# A helical minibinder against an Arcobacter GxxExxY protein

Our starting design is an 87-residue minibinder with three helices, and it lies across a largely helical face of its target, a GxxExxY protein from Arcobacter.

Here is the target: MINTLNLIFNTSSECKDNTCKLSKKDIKQIYKPDLGIKDLKMKKSIFGSIEPTLCDCLIIHKNDKITLLEIKCGTVTNHILKEIIEQISNVYRILENQGINIHKCIFICKKFSDSMVKKRLLNKRIKHITLSHKIYNTTAIEI

And here is the starting binder: SPLEEFLKGLSPEEARVVRNLKKAYDFMMLKKRLRKELEKGFKAGRAAAGDDAITDDDIDDIVDAILDVVRAVYDPIERAEMALEDQ

Predicted structure:
Amino acid sequence: MINTLNLIFNTSSECKDNTCKLSKKDIKQIYKPDLGIKDLKMKKSIFGSIEPTLCDCLIIHKNDKITLLEIKCGTVTNHILKEIIEQISNVYRILENQGINIHKCIFICKKFSDSMVKKRLLNKRIKHITLSHKIYNTTAIEI
Amino acid sequence: SPLEEFLKGLSPEEARVVRNLKKAYDFMMLKKRLRKELEKGFKAGRAAAGDDAITDDDIDDIVDAILDVVRAVYDPIERAEMALEDQ
Repeated sequence: MINTLNLIFNTSSECKDNTCKLSKKDIKQIYKPDLGIKDLKMKKSIFGSIEPTLCDCLIIHKNDKITLLEIKCGTVTNHILKEIIEQISNVYRILENQGINIHKCIFICKKFSDSMVKKRLLNKRIKHITLSHKIYNTTAIEI
Repeated sequence: SPLEEFLKGLSPEEARVVRNLKKAYDFMMLKKRLRKELEKGFKAGRAAAGDDAITDDDIDDIVDAILDVVRAVYDPIERAEMALEDQ
């Protein structure tokens, strides 16, 4: 698992600069899929002219469970919700094709633009996994 | 091909990872293209028919439902093809 992920993605000590701090108590490793594929030659060999949008973070917990995380530093509209779902789904598909199980899919935001966006979230799945959310907080967030 | 040249420099395990990544990318591009064409078709049909009963949100929901069905068919076929390649 870790050898496979190290071949594909860049590692990081943080999920997102200066905006959202995660509690590191239960984190073994953070990857940044949104930085793209690690190896430029592999990237050119696989991708055409259009690169997929990928979520902010892939987290390996100390129990080897995996969380896919997108961080939005603002208000989630219907358009942004669709972007979040696409970004997480793309990484989900990459991991699924490697035989890697995903435990949780989650995003962090400040608020929703209206109640209809939140209602749409209740109907959204990434395959069989419910997409959960947390509200942005200035203290470290547990994932 | 650029992919095959890149694979020559890799161990068999690394080559398998890269091949599976390429398959994931191909599916993502297929899904993106299908969504674009379906949304375009629904919007063109609505404009031509003068039907204001279908909102942009309704079009999005219909497109998502169709793509869920496409995935339900595609994923078993792709898994079978990957299993045959590993023999």

Helix 2 makes most of the contact, laying Val17, Val18, Leu21, Ala24, Tyr25 and Met28 on a hydrophobic surface that includes the target's Ile8, Ile46, Phe47, Pro52 and Ile94. Helix 1 adds Phe6 at one edge. Helix 3 offers acidic side chains to the target's Lys82, Arg93, Arg120 and Lys124.

Every structure and outcome we discuss is computed, and none is measured. Each round makes substitutions in the working design, the best binder so far, and is judged against it.

## Helix 2 and its flanks

We begin with K22D. The binder's Lys22 rests against the target's Ile46. For this variant, the predicted strength of binding shrinks. Asp22 still reaches Ile46, but the binder's Leu21 loses that contact, and its Val18 leaves the target's Met42. A short, charged side chain probably covers this greasy patch less well than lysine's long hydrocarbon stem.

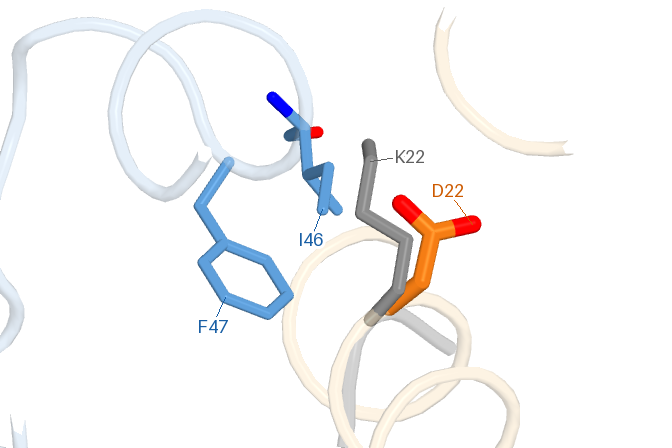
K22D beside the target's Ile46 and Phe47, with the old side chain in gray, the new one in orange and target residues in blue. Throughout, dashed lines are the polar contacts of just the one model drawn; the description keeps to bonds found in a majority of the models.

Round two pairs V17N with Y25Q. Val17 nestles against the target's Thr4, Leu7 and Ile8. Tyr25 lies on the target's Ile46, Phe47 and Pro52 and hydrogen-bonds to the backbone of Ile50. Carrying both, the binder is predicted to be severely impaired in binding. The model cannot place it reliably, so we have no new contacts to read. Putting polar amides on two hydrophobic patches is the likely cost.

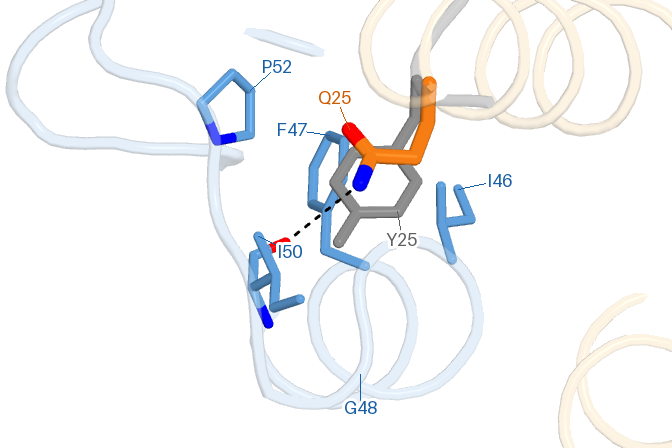
Y25Q with the target's Ile46, Phe47, Ile50 and Pro52.

Next come F27L and D64E. Phe27 leans on the target's Arg93, and Asp64 forms a salt bridge with the target's Lys124. This variant is expected to perform on par with the working design. Leu27 keeps the contact, while Glu64 switches to Arg93. Both retain their chemical character, which may explain the tolerance, but neither is carried forward.

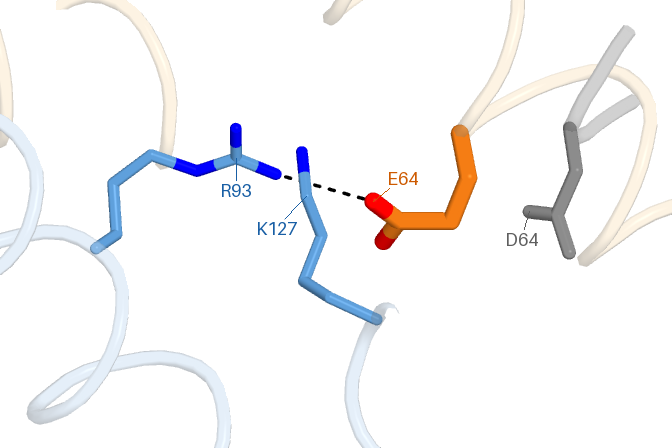
D64E near the target's Arg93 and Lys127, with the old binder laid onto the new pose.

Now take F6Y and M28I. Phe6 touches the target's Asp39, Lys41 and Met42, while Met28 covers its Pro52, Asn90 and Ile94. The modeled complex suggests that the pair tightens binding, and both enter the working design. Tyr6 trades Asp39 for Ser45. Ile28 keeps methionine's partners and adds Arg93. A stiffer, branched side chain may fill that spot better, though we cannot divide the credit.

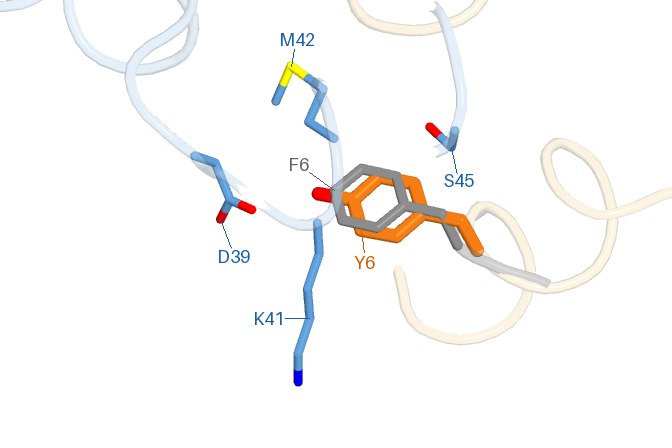
F6Y among the target's Asp39, Lys41, Met42 and Ser45.

## The surface around the target's Arg93

Round five tries A24N with D57V. Ala24 fits against the target's Arg93, Ile94 and Asn97. Asp57 hydrogen-bonds to the target's Asn78 and pairs with its Arg120. Here the computed strength of binding falls. Asn24 gains a hydrogen bond to Asn97 but gives up Arg93, and Val57 finds no lasting partner. The new bond apparently does not repay the lost packing and charge pairing.

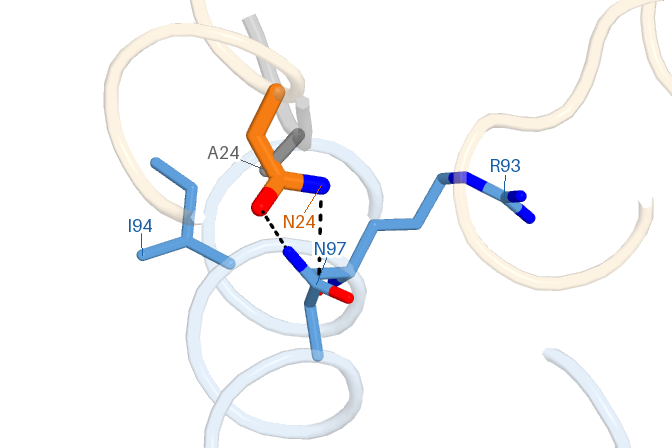
A24N with the target's Arg93, Ile94 and Asn97.

F27S and D75M both alter neighbors of the target's Arg93. Phe27 lies against it, and Asp75 forms salt bridges with it and with the target's Lys127. With these substitutions, predicted binding is impaired. Ser27 stays in contact and hydrogen-bonds to Arg93, but Met75 holds nothing consistently. Removing an acid from between two positive charges is a plausible cause.

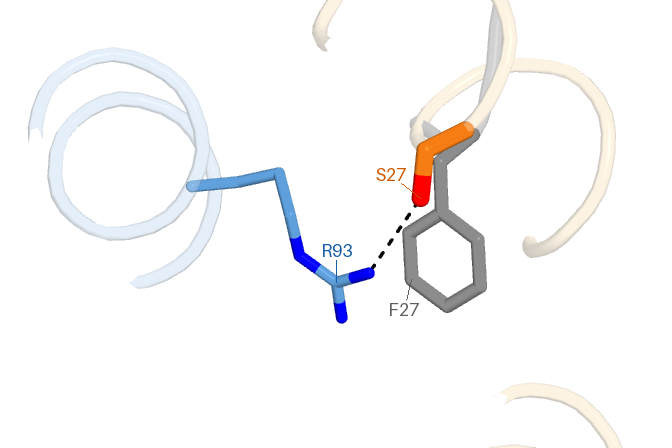
F27S beside the target's Arg93.

Then we have F27M with I28P. Phe27 again starts on the target's Arg93, and Ile28 spans its Pro52, Asn90, Arg93 and Ile94. In the prediction, this variant performs far worse than the working design. Met27 disengages, Pro28 loses Ile94, and the binder's Asp75 no longer pairs with Arg93. Proline lacks the backbone hydrogen that a helix needs, so it may distort the main binding helix.

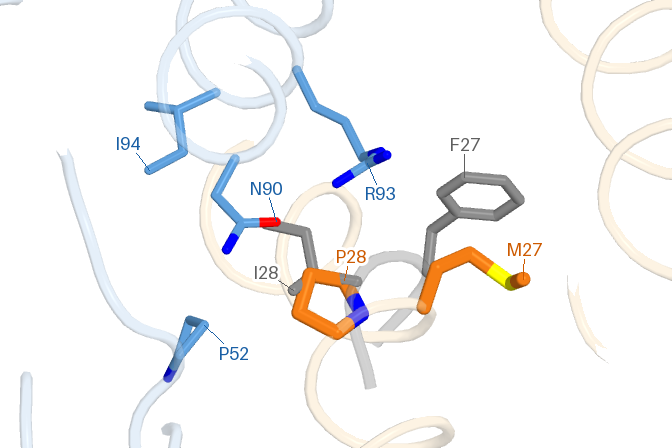
I28P and F27M with the target's Pro52, Asn90, Arg93 and Ile94.

Round eight combines Y25F and I28V, taking a hydroxyl from the ring on the target's Ile46, Phe47 and Pro52, and a methyl group from the side chain that reaches its Ile94. The model suggests that this loosens binding. Phe25 keeps the ring's partners, but Val28 falls short of Ile94, and some helix 3 salt bridges rearrange. Either trim could matter, although the shorter reach at position 28 is the more visible loss.

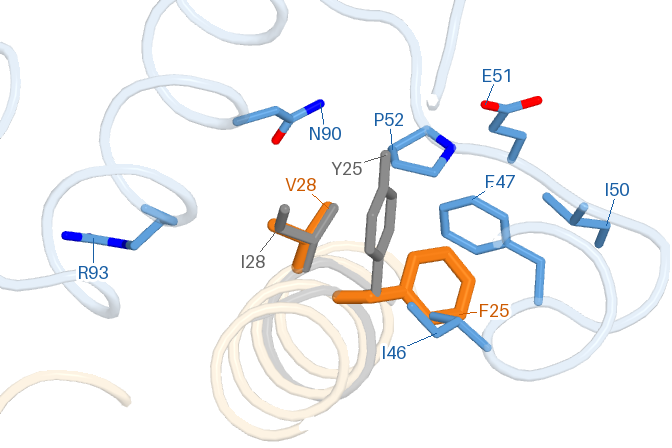
Y25F and I28V with the target's Ile46, Phe47, Pro52, Asn90 and Arg93.

## The helix 1 edge and the acids of helix 3

L3N comes on its own. Leu3 only grazes the target's Ser45. For this variant, the predicted strength of binding grows, and Asn3 joins the working design. It is just as peripheral as the leucine. Farther away, the binder's Asp61 gains a salt bridge to the target's Lys124 and its Glu78 a hydrogen bond to Asn97, while its Asp57 loses the bridge to Arg120. The local contacts do not explain the gain.

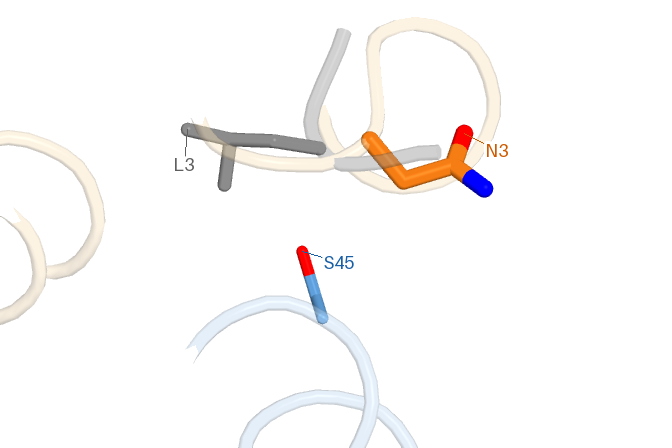
L3N near the target's Ser45.

Round ten brings F27V and D75Q, replacing the ring and the acid that both engage the target's Arg93. Carrying them, the binder is expected to be greatly impaired in binding. Val27 still meets Arg93, but Gln75 has no stable contact, and the binder's Asp61 loses its bridge to the target's Arg120. A neutral amide seems a poor stand-in for the charge, though valine, which suits helices poorly, may contribute.

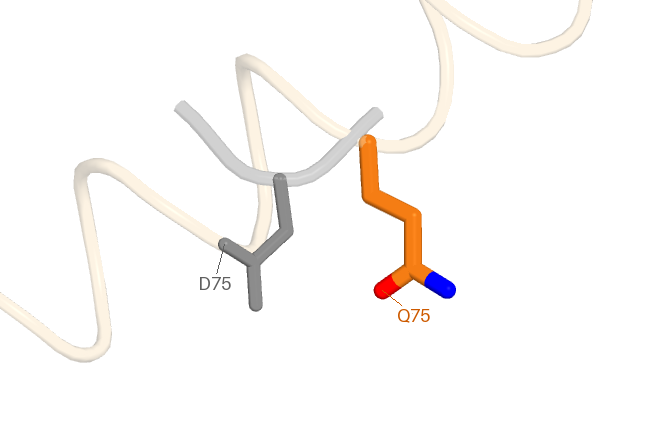
D75Q, with the old binder laid onto the new pose and no target residue close enough to draw.

Consider A24M with D75I. Ala24 sits close against the target's Arg93, Ile94 and Asn97, and Asp75 pairs with that same arginine. The modeled variant performs much worse than the working design. Met24 keeps only Arg93, which Ile75 scarcely brushes, and the binder's Tyr25 loses its hydrogen bonds to the target's backbone. The bulkier methionine may wedge the surfaces apart, on top of the lost salt bridge.

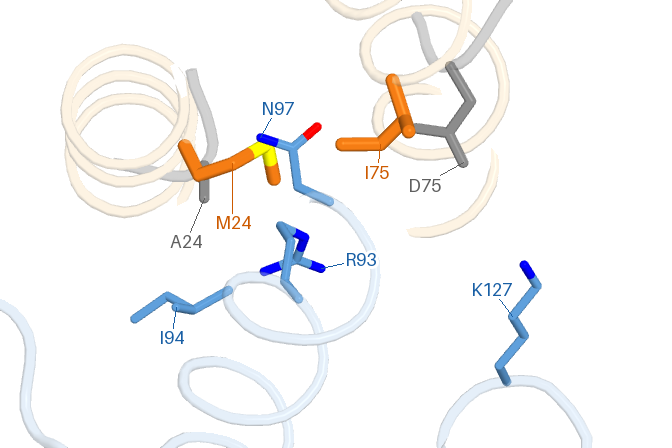
A24M and D75I with the target's Arg93, Ile94, Asn97 and Lys127.

## The hydrophobic patch around the target's Phe47

Round twelve pairs N3L with Y25H. Asn3 skims the target's Ser45. Tyr25 covers its Ile46, Phe47 and Pro52 and hydrogen-bonds to the backbone at Phe47 and Ile50. The modeled complex suggests that binding loosens sharply. Leu3 now reaches Ile46, but His25 loses both Ile46 and the bond to Phe47. The smaller, more polar ring probably fits less well, and we have also undone a substitution that helped by itself.

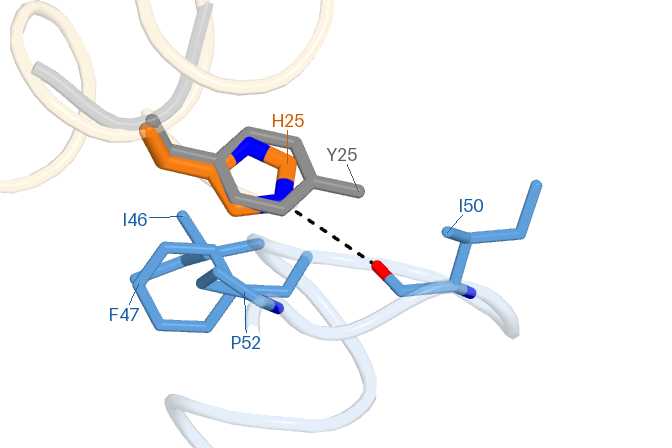
Y25H with the target's Ile46, Phe47, Ile50 and Pro52.

Next are L21H and I28T. Leu21 is surrounded by the target's Ile8, Ile37, Met42, Ile46 and Ile94, while Ile28 lies on its Pro52, Asn90 and Arg93. The computed strength of binding drops steeply. His21 picks up Phe47 but loses Ile8 and Ile46. Thr28 keeps Pro52 and hydrogen-bonds to Arg93, but leaves Asn90. Burying polar groups in this oily center likely costs more than the new bond returns.

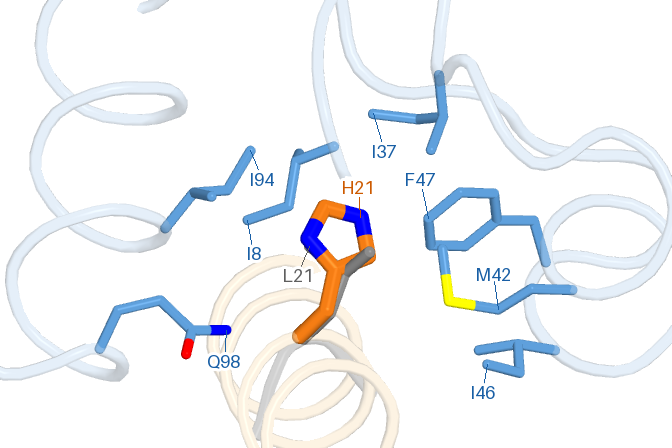
L21H among the target's Ile8, Ile37, Met42, Ile46, Phe47 and Ile94.

With Y25R and D61Y, we replace the ring on the target's Ile46, Phe47 and Pro52, along with an acid that bridges its Arg120 and Lys124. The resulting binder is predicted to be impaired in binding. Arg25 lies along Ile46 and Phe47 and hydrogen-bonds to the Ile46 backbone, but misses Pro52. Tyr61 makes no persistent contact. Arginine's stem may only partly mimic the ring, and tyrosine cannot supply the missing charge.

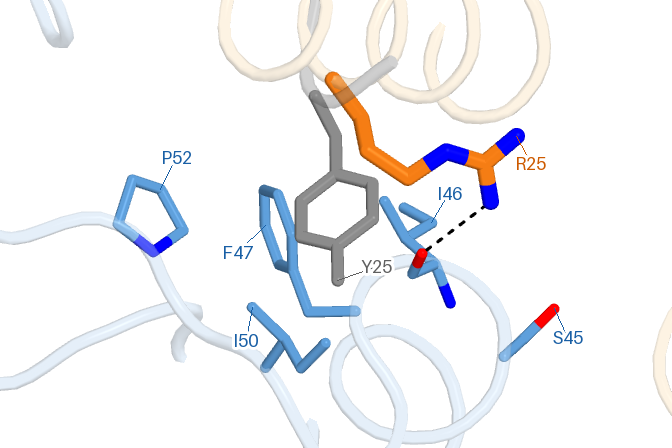
Y25R with the target's Ser45, Ile46, Phe47, Ile50 and Pro52.

## Around the target's Met42 and Ile46

Round fifteen tries Y6F and K31H. Tyr6 rests on the target's Lys41, Met42 and Ser45, and Lys31 makes glancing contact with its Ser89. This variant is predicted to perform better than the working design, so we keep both. Phe6 settles on Met42 and Ile46, His31 has no regular partner, and the binder's Asp57 regains its salt bridge to the target's Arg120. Phenylalanine may suit these nonpolar neighbors, but tyrosine also arrived in a favored pair, so neither ring is shown to be superior.

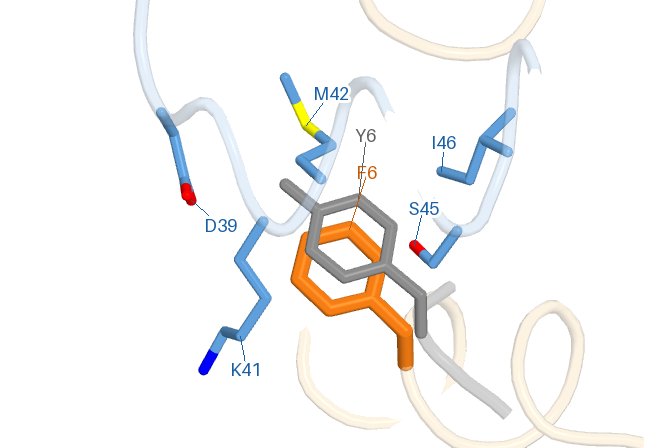
Y6F with the target's Asp39, Lys41, Met42, Ser45 and Ile46.

Now we take V18W with D57Q. Val18 sits on the target's Met42 and Ile46, and Asp57 engages its Asn78 and Arg120. The model suggests that binding loosens greatly, and the binder shifts position. Trp18 keeps valine's partners and hydrogen-bonds to Ser45, while Gln57 moves to Lys124 and Arg125. The binder's Leu21 loses the target's Phe47 and Ile94. Tryptophan's bulk, the missing charge, or both may unseat the central packing.

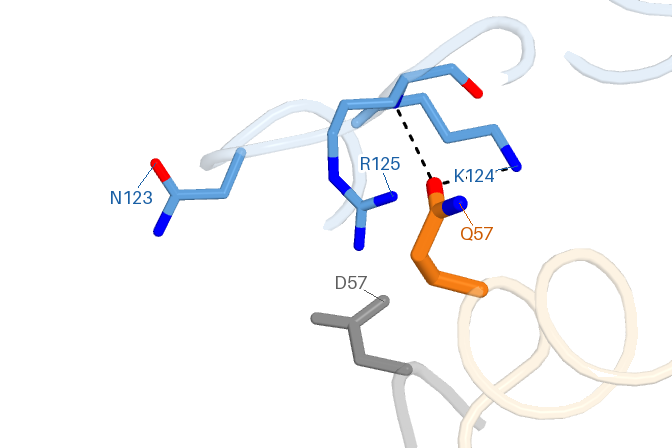
D57Q near the target's Asn123, Lys124 and Arg125, with the old binder laid onto the new pose.

Round seventeen combines Y25D and D75P. Tyr25 here contacts the target's Ile37, Phe47 and Pro52, and Asp75 bridges its Arg93 and Lys127. The predicted strength of binding shrinks drastically. Asp25 retains only Phe47, Pro75 hardly reaches Arg93, and the binder's nearby Glu78 lets go of the target's Arg93 and Asn97. A charge on the hydrophobic patch and a proline in helix 3 are both plausible causes.

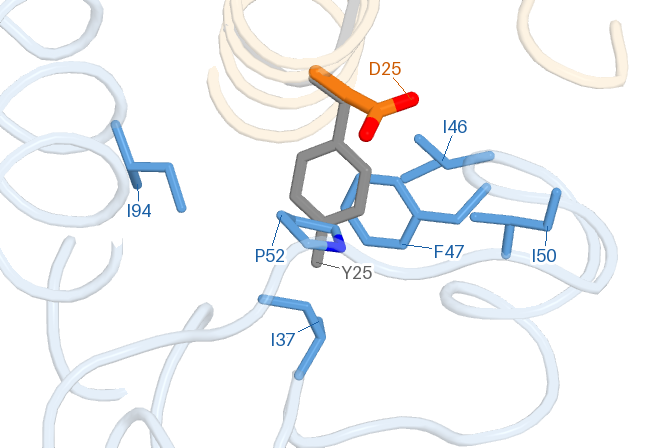
Y25D with the target's Ile37, Ile46, Phe47, Ile50, Pro52 and Ile94.

## The whole interface

The best design overall comes from round fifteen. It differs from the start by L3N, M28I and K31H, with position 6 back at phenylalanine. Its interface is modeled with confidence, and its predicted binding is far better than the starting design's.

Here is its sequence: SPNEEFLKGLSPEEARVVRNLKKAYDFIMLHKRLRKELEKGFKAGRAAAGDDAITDDDIDDIVDAILDVVRAVYDPIERAEMALEDQ

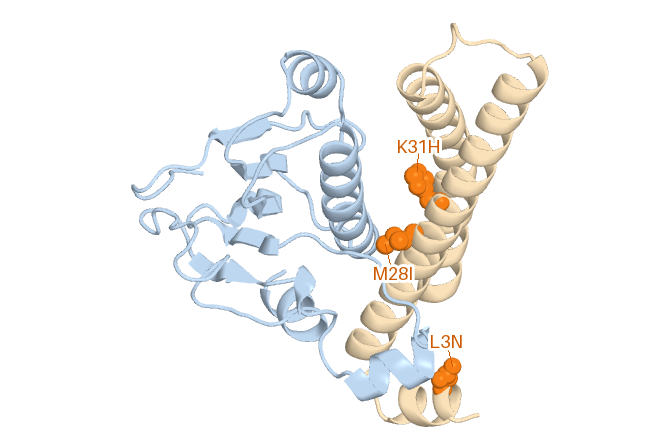
The final complex, with the target in pale blue, the binder in pale orange and side chains that differ from the start as orange spheres.

So what does this target want? Most substitutions came in pairs, which makes the lesson for any single position an inference. The predictions favor a closely fitted hydrophobic face on the binder's helix 2: valines at 17 and 18, leucine at 21, a small alanine at 24, tyrosine at 25 over the target's Phe47 and Pro52, and isoleucine at 28 reaching toward its Ile94. At the edges, they favor lysine over aspartate at 22, asparagine over leucine at 3, an aromatic ring at 6, and phenylalanine or perhaps leucine at 27.

On helix 3, they favor acids: the binder's Asp57 and Asp61 facing the target's Arg120, Asp60 facing Lys82, Asp64 facing Lys124, and Asp75 and Glu78 facing Arg93. They argue against neutralizing positions 57, 61 or 75, adding bulk at 18 or 24, placing proline within either long helix, and trading hydrophobic packing for polar side chains, even ones that bring a new hydrogen bond.